# Shaping a minibinder for the protease Prp

The target is the ribosomal processing cysteine protease Prp from Vallitalea.

Target sequence: MIAVNVFTSNEIINGFELSGHAGYSEYGKDIVCAALSVLTINAINSIENFTDDLYDCSTDEQIGYMSFKILDKVSDESHLLLKSMILGIESMIEEYGSDYITLDIKEV

Starting binder: SSSRSQRILEGEKEEPIEDLKPAIEDRVADGMSPEDAYRQIRDDLPALAGEDNPVVQETLRALRPHADELARQ

In silico complex, binder last:
Amino acid sequence: MIAVNVFTSNEIINGFELSGHAGYSEYGKDIVCAALSVLTINAINSIENFTDDLYDCSTDEQIGYMSFKILDKVSDESHLLLKSMILGIESMIEEYGSDYITLDIKEV
Amino acid sequence: SSSRSQRILEGEKEEPIEDLKPAIEDRVADGMSPEDAYRQIRDDLPALAGEDNPVVQETLRALRPHADELARQ
Repeated sequence: MIAVNVFTSNEIINGFELSGHAGYSEYGKDIVCAALSVLTINAINSIENFTDDLYDCSTDEQIGYMSFKILDKVSDESHLLLKSMILGIESMIEEYGSDYITLDIKEV
Repeated sequence: SSSRSQRILEGEKEEPIEDLKPAIEDRVADGMSPEDAYRQIRDDLPALAGEDNPVVQETLRALRPHADELARQ
């Protein structure tokens, strides 16, 4: 089970975290894990390449944990990129990953 | 918290290839040909992560040589 937590402040997405990504792989789960990584990496790369927003991205491989947080103001572009990522994750959960991924939106 | 403000090193991002090389190897160990294992991932990954996602195409391109090497064994 991979848990995705998305963080909002005043309805603006400012970050997310993944946990459980380093659990053992089963058939089906291995491709779903890779797809989740693809979606999150594309969003981070897009924010890095297309915006000037400052961010922190850190990992703890021992517990399969990753976090991404925009440190100051969230640009309109970064917000849209994060919304696009979440849409992709929601579509994946709805169709393929309901047993493998949970997604929660949390106001901070 | 040990979070730092700044861009992080690229090596700290998890790459999808690290999940998929073992996925091919596991399928081959179960008796699937390397070509069939690659084809399954080529078909499934874009369906899950988006067919137009550039990381999907980068990942599939990087995965192909691994599948080819397994086919030579």

All structures and binding effects described here come from computation, not from measurement.

## Helix 1 and the loop before helix 3

The first variant, E14S+A23N, has weaker predicted binding than the starting binder, our initial template. In the template, binder E14 grazes target I41, and A23 rests against target D30. Asparagine may be too large for that spot, but the variant cannot be placed reliably, and either mutation could be responsible.

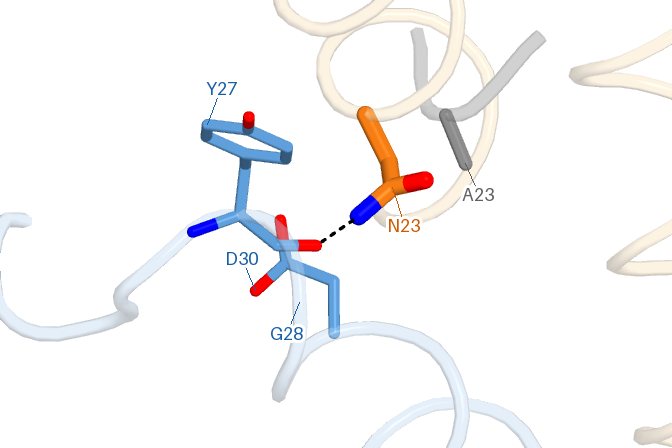
A23N beside target Y27 and D30, with the old side chain in gray, the new one in orange and target residues in blue. Each close-up shows one of several predicted models, with close polar atoms joined by dashes; the description keeps to bonds found in a majority of the models.

N53A comes out far behind in the prediction. Binder N53 lies in the loop before helix 3, against target N42. Alanine removes its amide group, which probably helps the loop fit this polar neighbor.

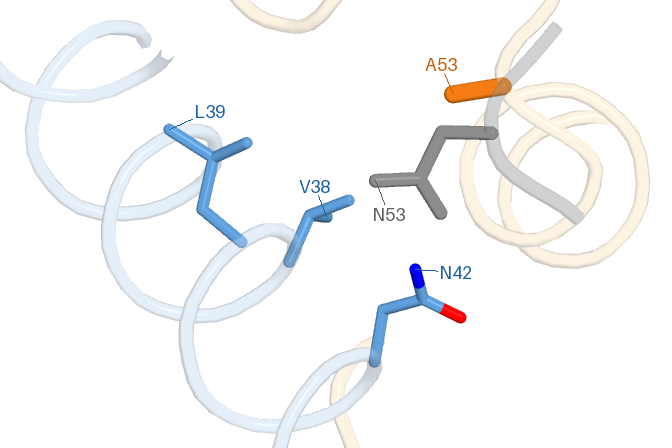
N53A overlaid on the template's pose, near target V38, L39 and N42.

With L20F, predicted binding is much weaker. The leucine on binder helix 1 meets target A34. Phenylalanine is also hydrophobic, so the likely trouble is its larger, rigid ring.

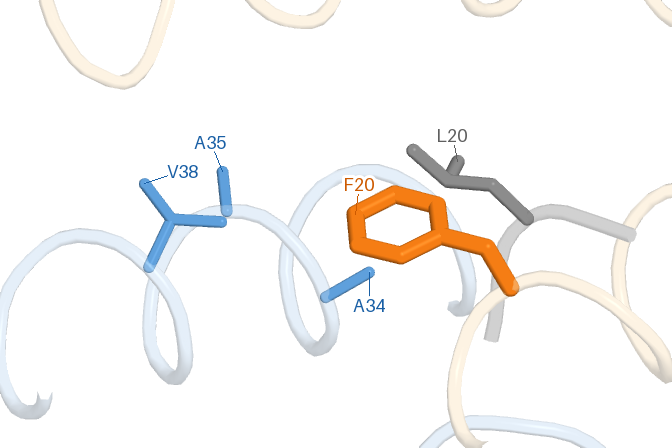
L20F with target A34, A35 and V38.

Q40V+N53H underperforms in silico. Binder Q40, on helix 2, has no lasting contact with the target, which points suspicion toward position 53. Histidine may suit target N42 less well than asparagine does, though the pair leaves this unresolved.

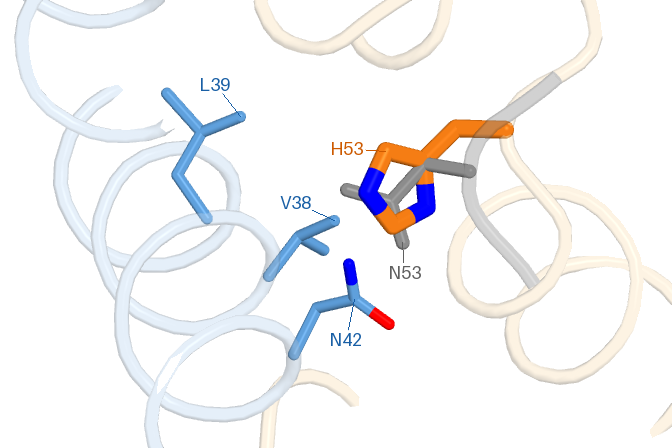
N53H near target V38, L39 and N42.

## Across the binder's helices

The predicted effect of R4K+D44F is negative. Binder R4 makes no steady contact in the template, while D44 on helix 2 leans on target I31. A ring might seem a good partner for isoleucine, yet no dependable complex emerges, and the old contacts do not say why.

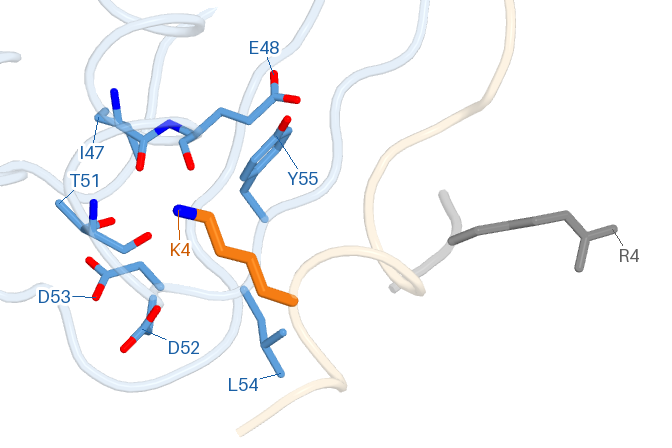
R4K superimposed on the template's pose, near target E48 and Y55.

D26W+A49W falls far behind in the prediction. Replacing binder D26 removes a negative charge near target D30, which in principle relieves repulsion. But binder A49 nestles against target A35 and V38, where there is plausibly no room for tryptophan. The two effects cannot be separated.

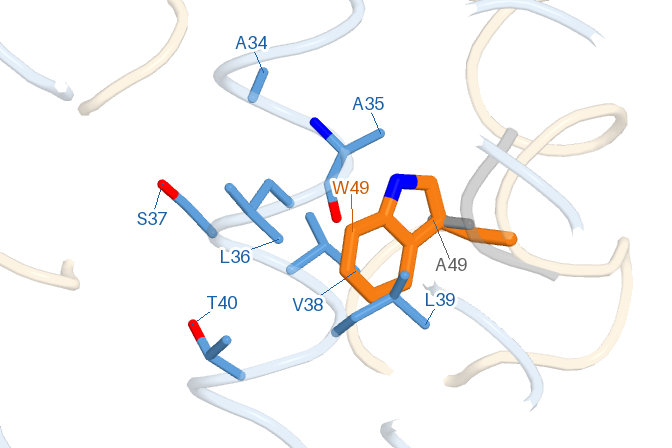
A49W laid onto the template's pose, with target A35, V38 and L39.

Predicted binding is weaker for I8E+L20S. Binder I8 has no regular partner in the template, whereas L20 covers target A34. If the small, polar serine is at fault, then together with L20F it suggests that position 20 needs a medium-sized hydrophobic side chain.

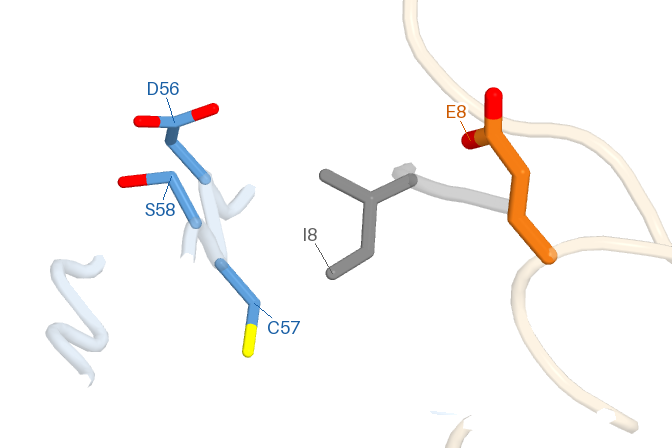
I8E overlaid on the template's pose, beside target D56, C57 and S58.

L45Q has a strongly negative predicted effect. From binder helix 2, L45 lies across target A34, A35 and V38. Glutamine would probably bury an amide against this nonpolar patch, giving up hydrogen bonds to water with little to replace them.

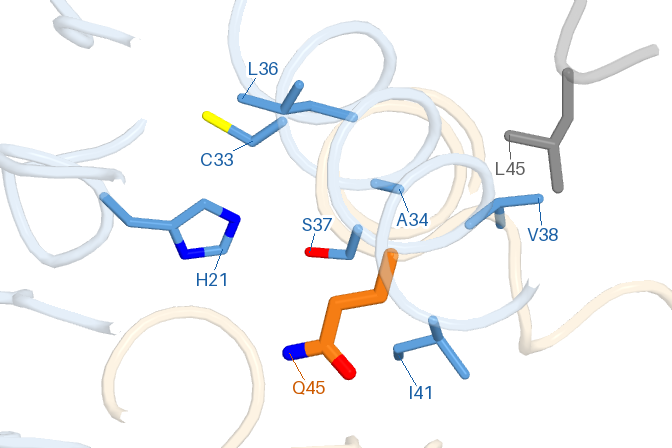
L45Q set onto the template's pose, near target A34, S37 and V38.

V56W underperforms by a wide margin in silico. The valine on binder helix 3 only brushes target V38, but a light contact need not mean spare room. Tryptophan may crowd the interface or disturb the binder's own helices.

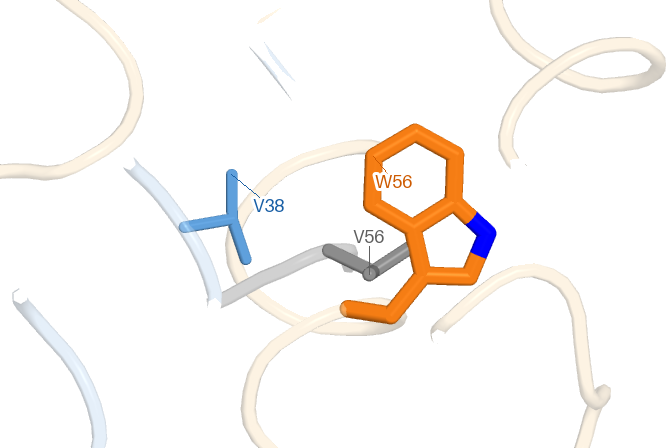
V56W next to target V38.

D44E+L48F comes out behind in the prediction. Binder D44 touches target I31, and L48 sits in a hydrophobic patch formed by target I31, V32, A35, M92 and Y96. Both mutations keep the chemical character but add size, which may spoil a close fit.

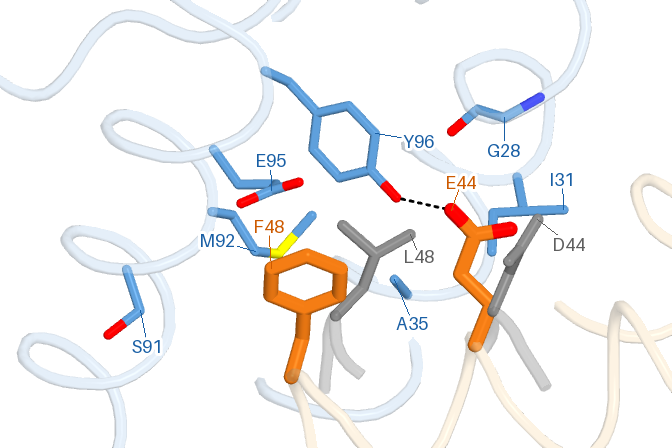
D44E+L48F among target I31, A35, M92 and Y96.

R7F+L48W also weakens predicted binding. Binder R7 lies against target Y55 and forms a salt bridge with target E48, which phenylalanine cannot do, while tryptophan brings still more bulk to position 48. Either could matter. As with every variant so far, the bound position is too uncertain to reveal new contacts, and the starting binder remains the template.

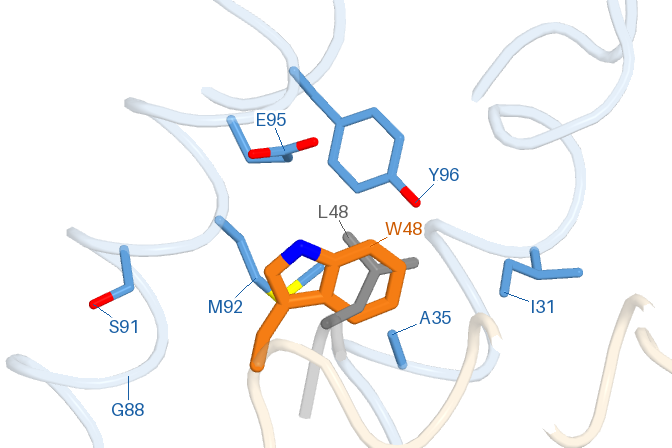
L48W with target I31, A35, M92 and Y96.

## The start of helix 1 and the end of helix 2

S5T+P46S comes out ahead in the prediction and becomes the template. Binder S5 had no stable contact, but T5 settles against target N45, perhaps helped by its extra methyl group. Meanwhile, binder K13 loses touch with target I44. Position 46 has no steady partner before or after, though removing a proline could stabilize helix 2. Neither mutation can take sole credit.

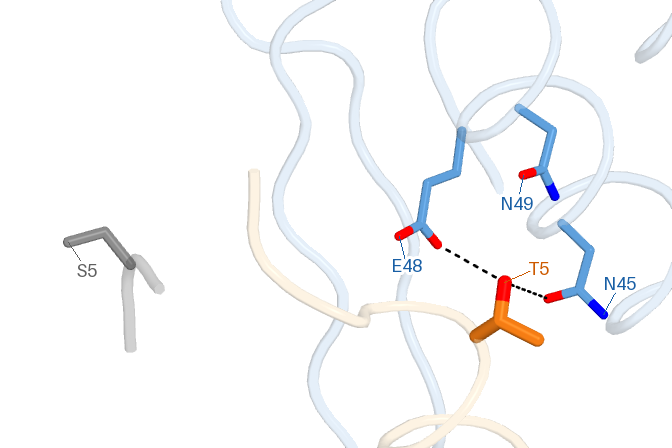
S5T near target N45, E48 and N49, with the old binder laid onto the new pose.

On this template, L48F alone has a negative predicted effect. The binder's leucine contacts target I31, A35 and Y96. Phenylalanine keeps Y96 but trades the others for target S91, M92 and E95. The binder shifts, and its A49 parts from target V38. The ring seems to reach new surface at the expense of a better fit elsewhere, so leucine stays.

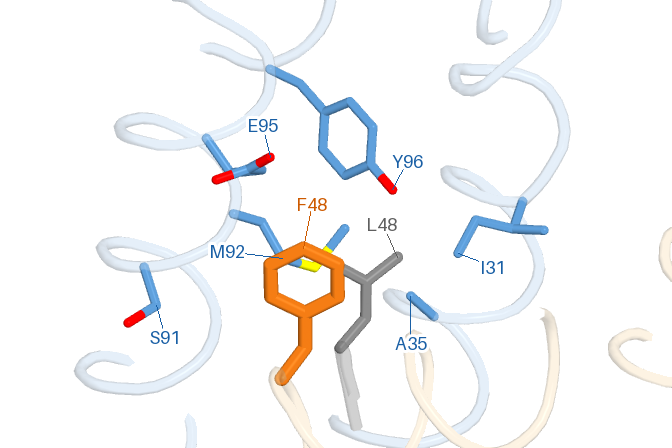
L48F amid target I31, A35, S91, M92, E95 and Y96.

## Along helices 1 and 3

D19K leaves predicted binding essentially unchanged and is not kept. Binder D19 skims target D30, C33 and A34, while lysine makes fuller contact with C33 and A34. Reversing the charge near an aspartate looks attractive, but no salt bridge appears.

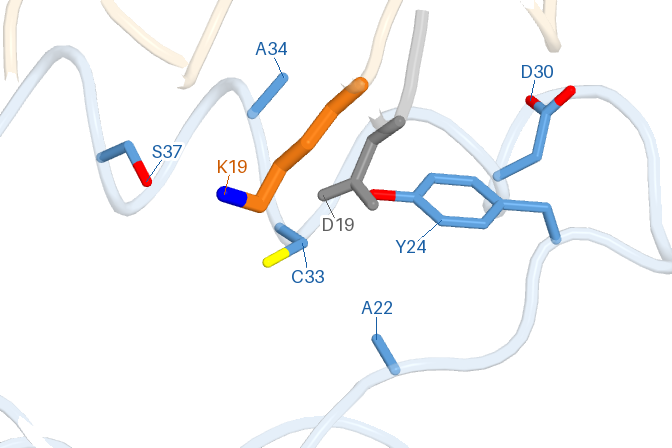
D19K beside target D30, C33 and A34.

K13R+P22D outperforms the template in silico, and both mutations carry forward. Locally, little changes: binder K13 had no persistent contact, R13 just reaches target I41, and position 22 has no steady partner either way. The new contacts lie earlier in helix 1, where binder T5 meets target Y55, Q6 hydrogen-bonds to target E48, and I8 rests on target T59. The pair may help that segment settle, though how is unclear.

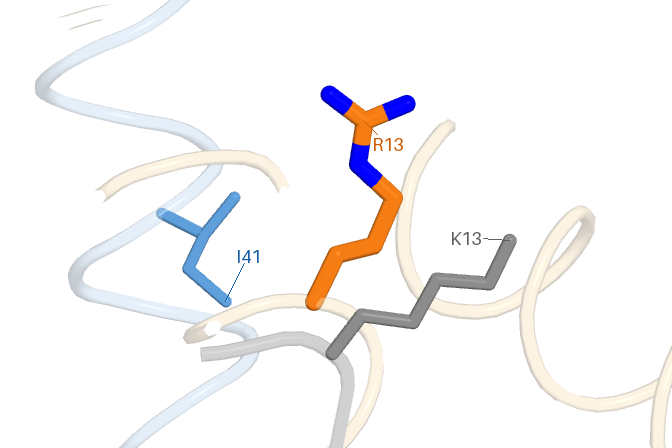
K13R next to target I41.

V56R makes predicted binding far weaker. In the current template, binder V56 sits against target V38, and with arginine there is no trustworthy bound arrangement. Arginine and the earlier tryptophan are both much larger than valine, which suggests that space is tight. A charge beside nonpolar V38 may add to the cost.

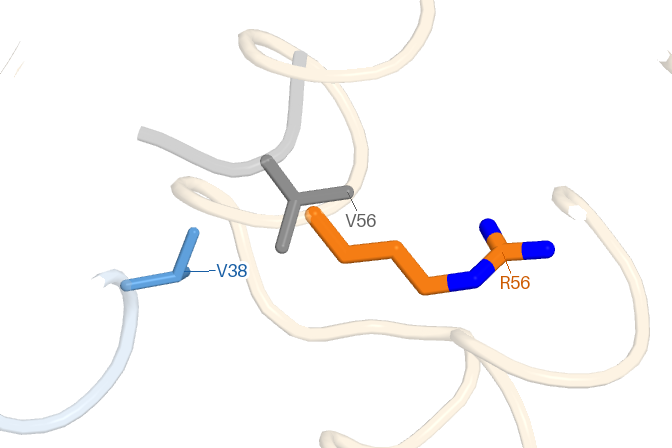
V56R beside target V38.

With R27M, predicted binding is much stronger, and the mutation is kept. The binder's arginine lay against target Y27 and formed a salt bridge with target D30. Methionine retains only the tyrosine contact, and its flexible, sulfur-containing side chain may suit that ring better.

Elsewhere, binder Q6 gains a hydrogen bond to target N45, and E12 gains a backbone hydrogen bond with target S37. Against that, binder P16 loses contact with target S37, and D19 comes close to the like-charged target D30. A broader adjustment of helix 1 may therefore contribute to the result.

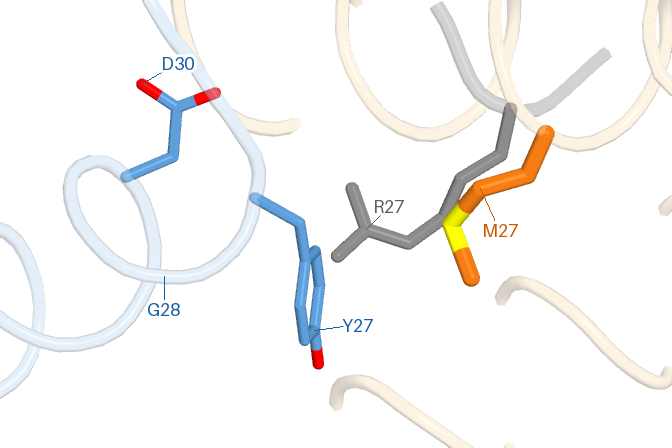
R27M with target Y27, G28 and D30.

## What Prp wants from a binder

The best design carries S5T+K13R+P22D+R27M+P46S. Its predicted binding is far stronger than that of the starting binder, and its interface is modelled with confidence.

Final binder: SSSRTQRILEGEREEPIEDLKDAIEDMVADGMSPEDAYRQIRDDLSALAGEDNPVVQETLRALRPHADELARQ

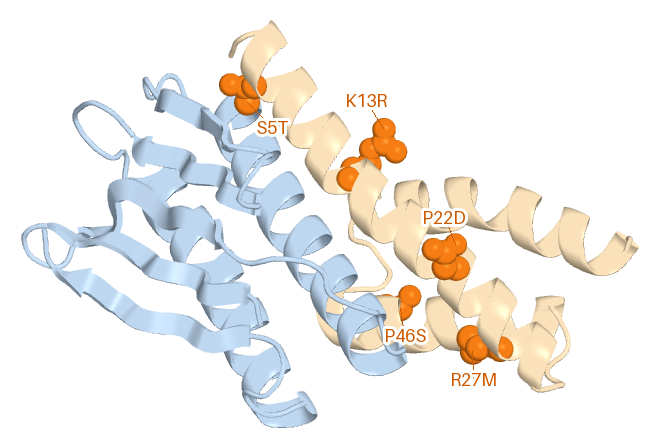
The final complex, with the target in pale blue, the binder in pale orange and side chains that differ from the start as orange spheres.

The predictions favor a closely fitted aliphatic center over target I31, A34, A35 and V38. That means leucine at binder positions 20, 45 and 48, with L48 also reaching target M92 and Y96, and a compact valine at 56. Alanine at 49 probably belongs in this group, though it was only changed as part of a pair. Next to this center, asparagine is preferred at binder position 53, facing target N42.

Helix 1 offers more room for change. The clearest single gain is methionine at binder position 27, against target Y27, even at the cost of a salt bridge. Near the other end, the favored design places T5 and I8 along the target strand from Y55 to T59, while Q6 hydrogen-bonds to target N45 and E48. S5T+P46S and K13R+P22D are supported only as pairs.

The predictions argue against aromatic bulk at binder positions 20, 48 and 56, against glutamine at 45 or arginine at 56, and against trimming N53 to alanine. On this surface, matching the size and shape of a side chain appears to count for more than adding hydrophobic area.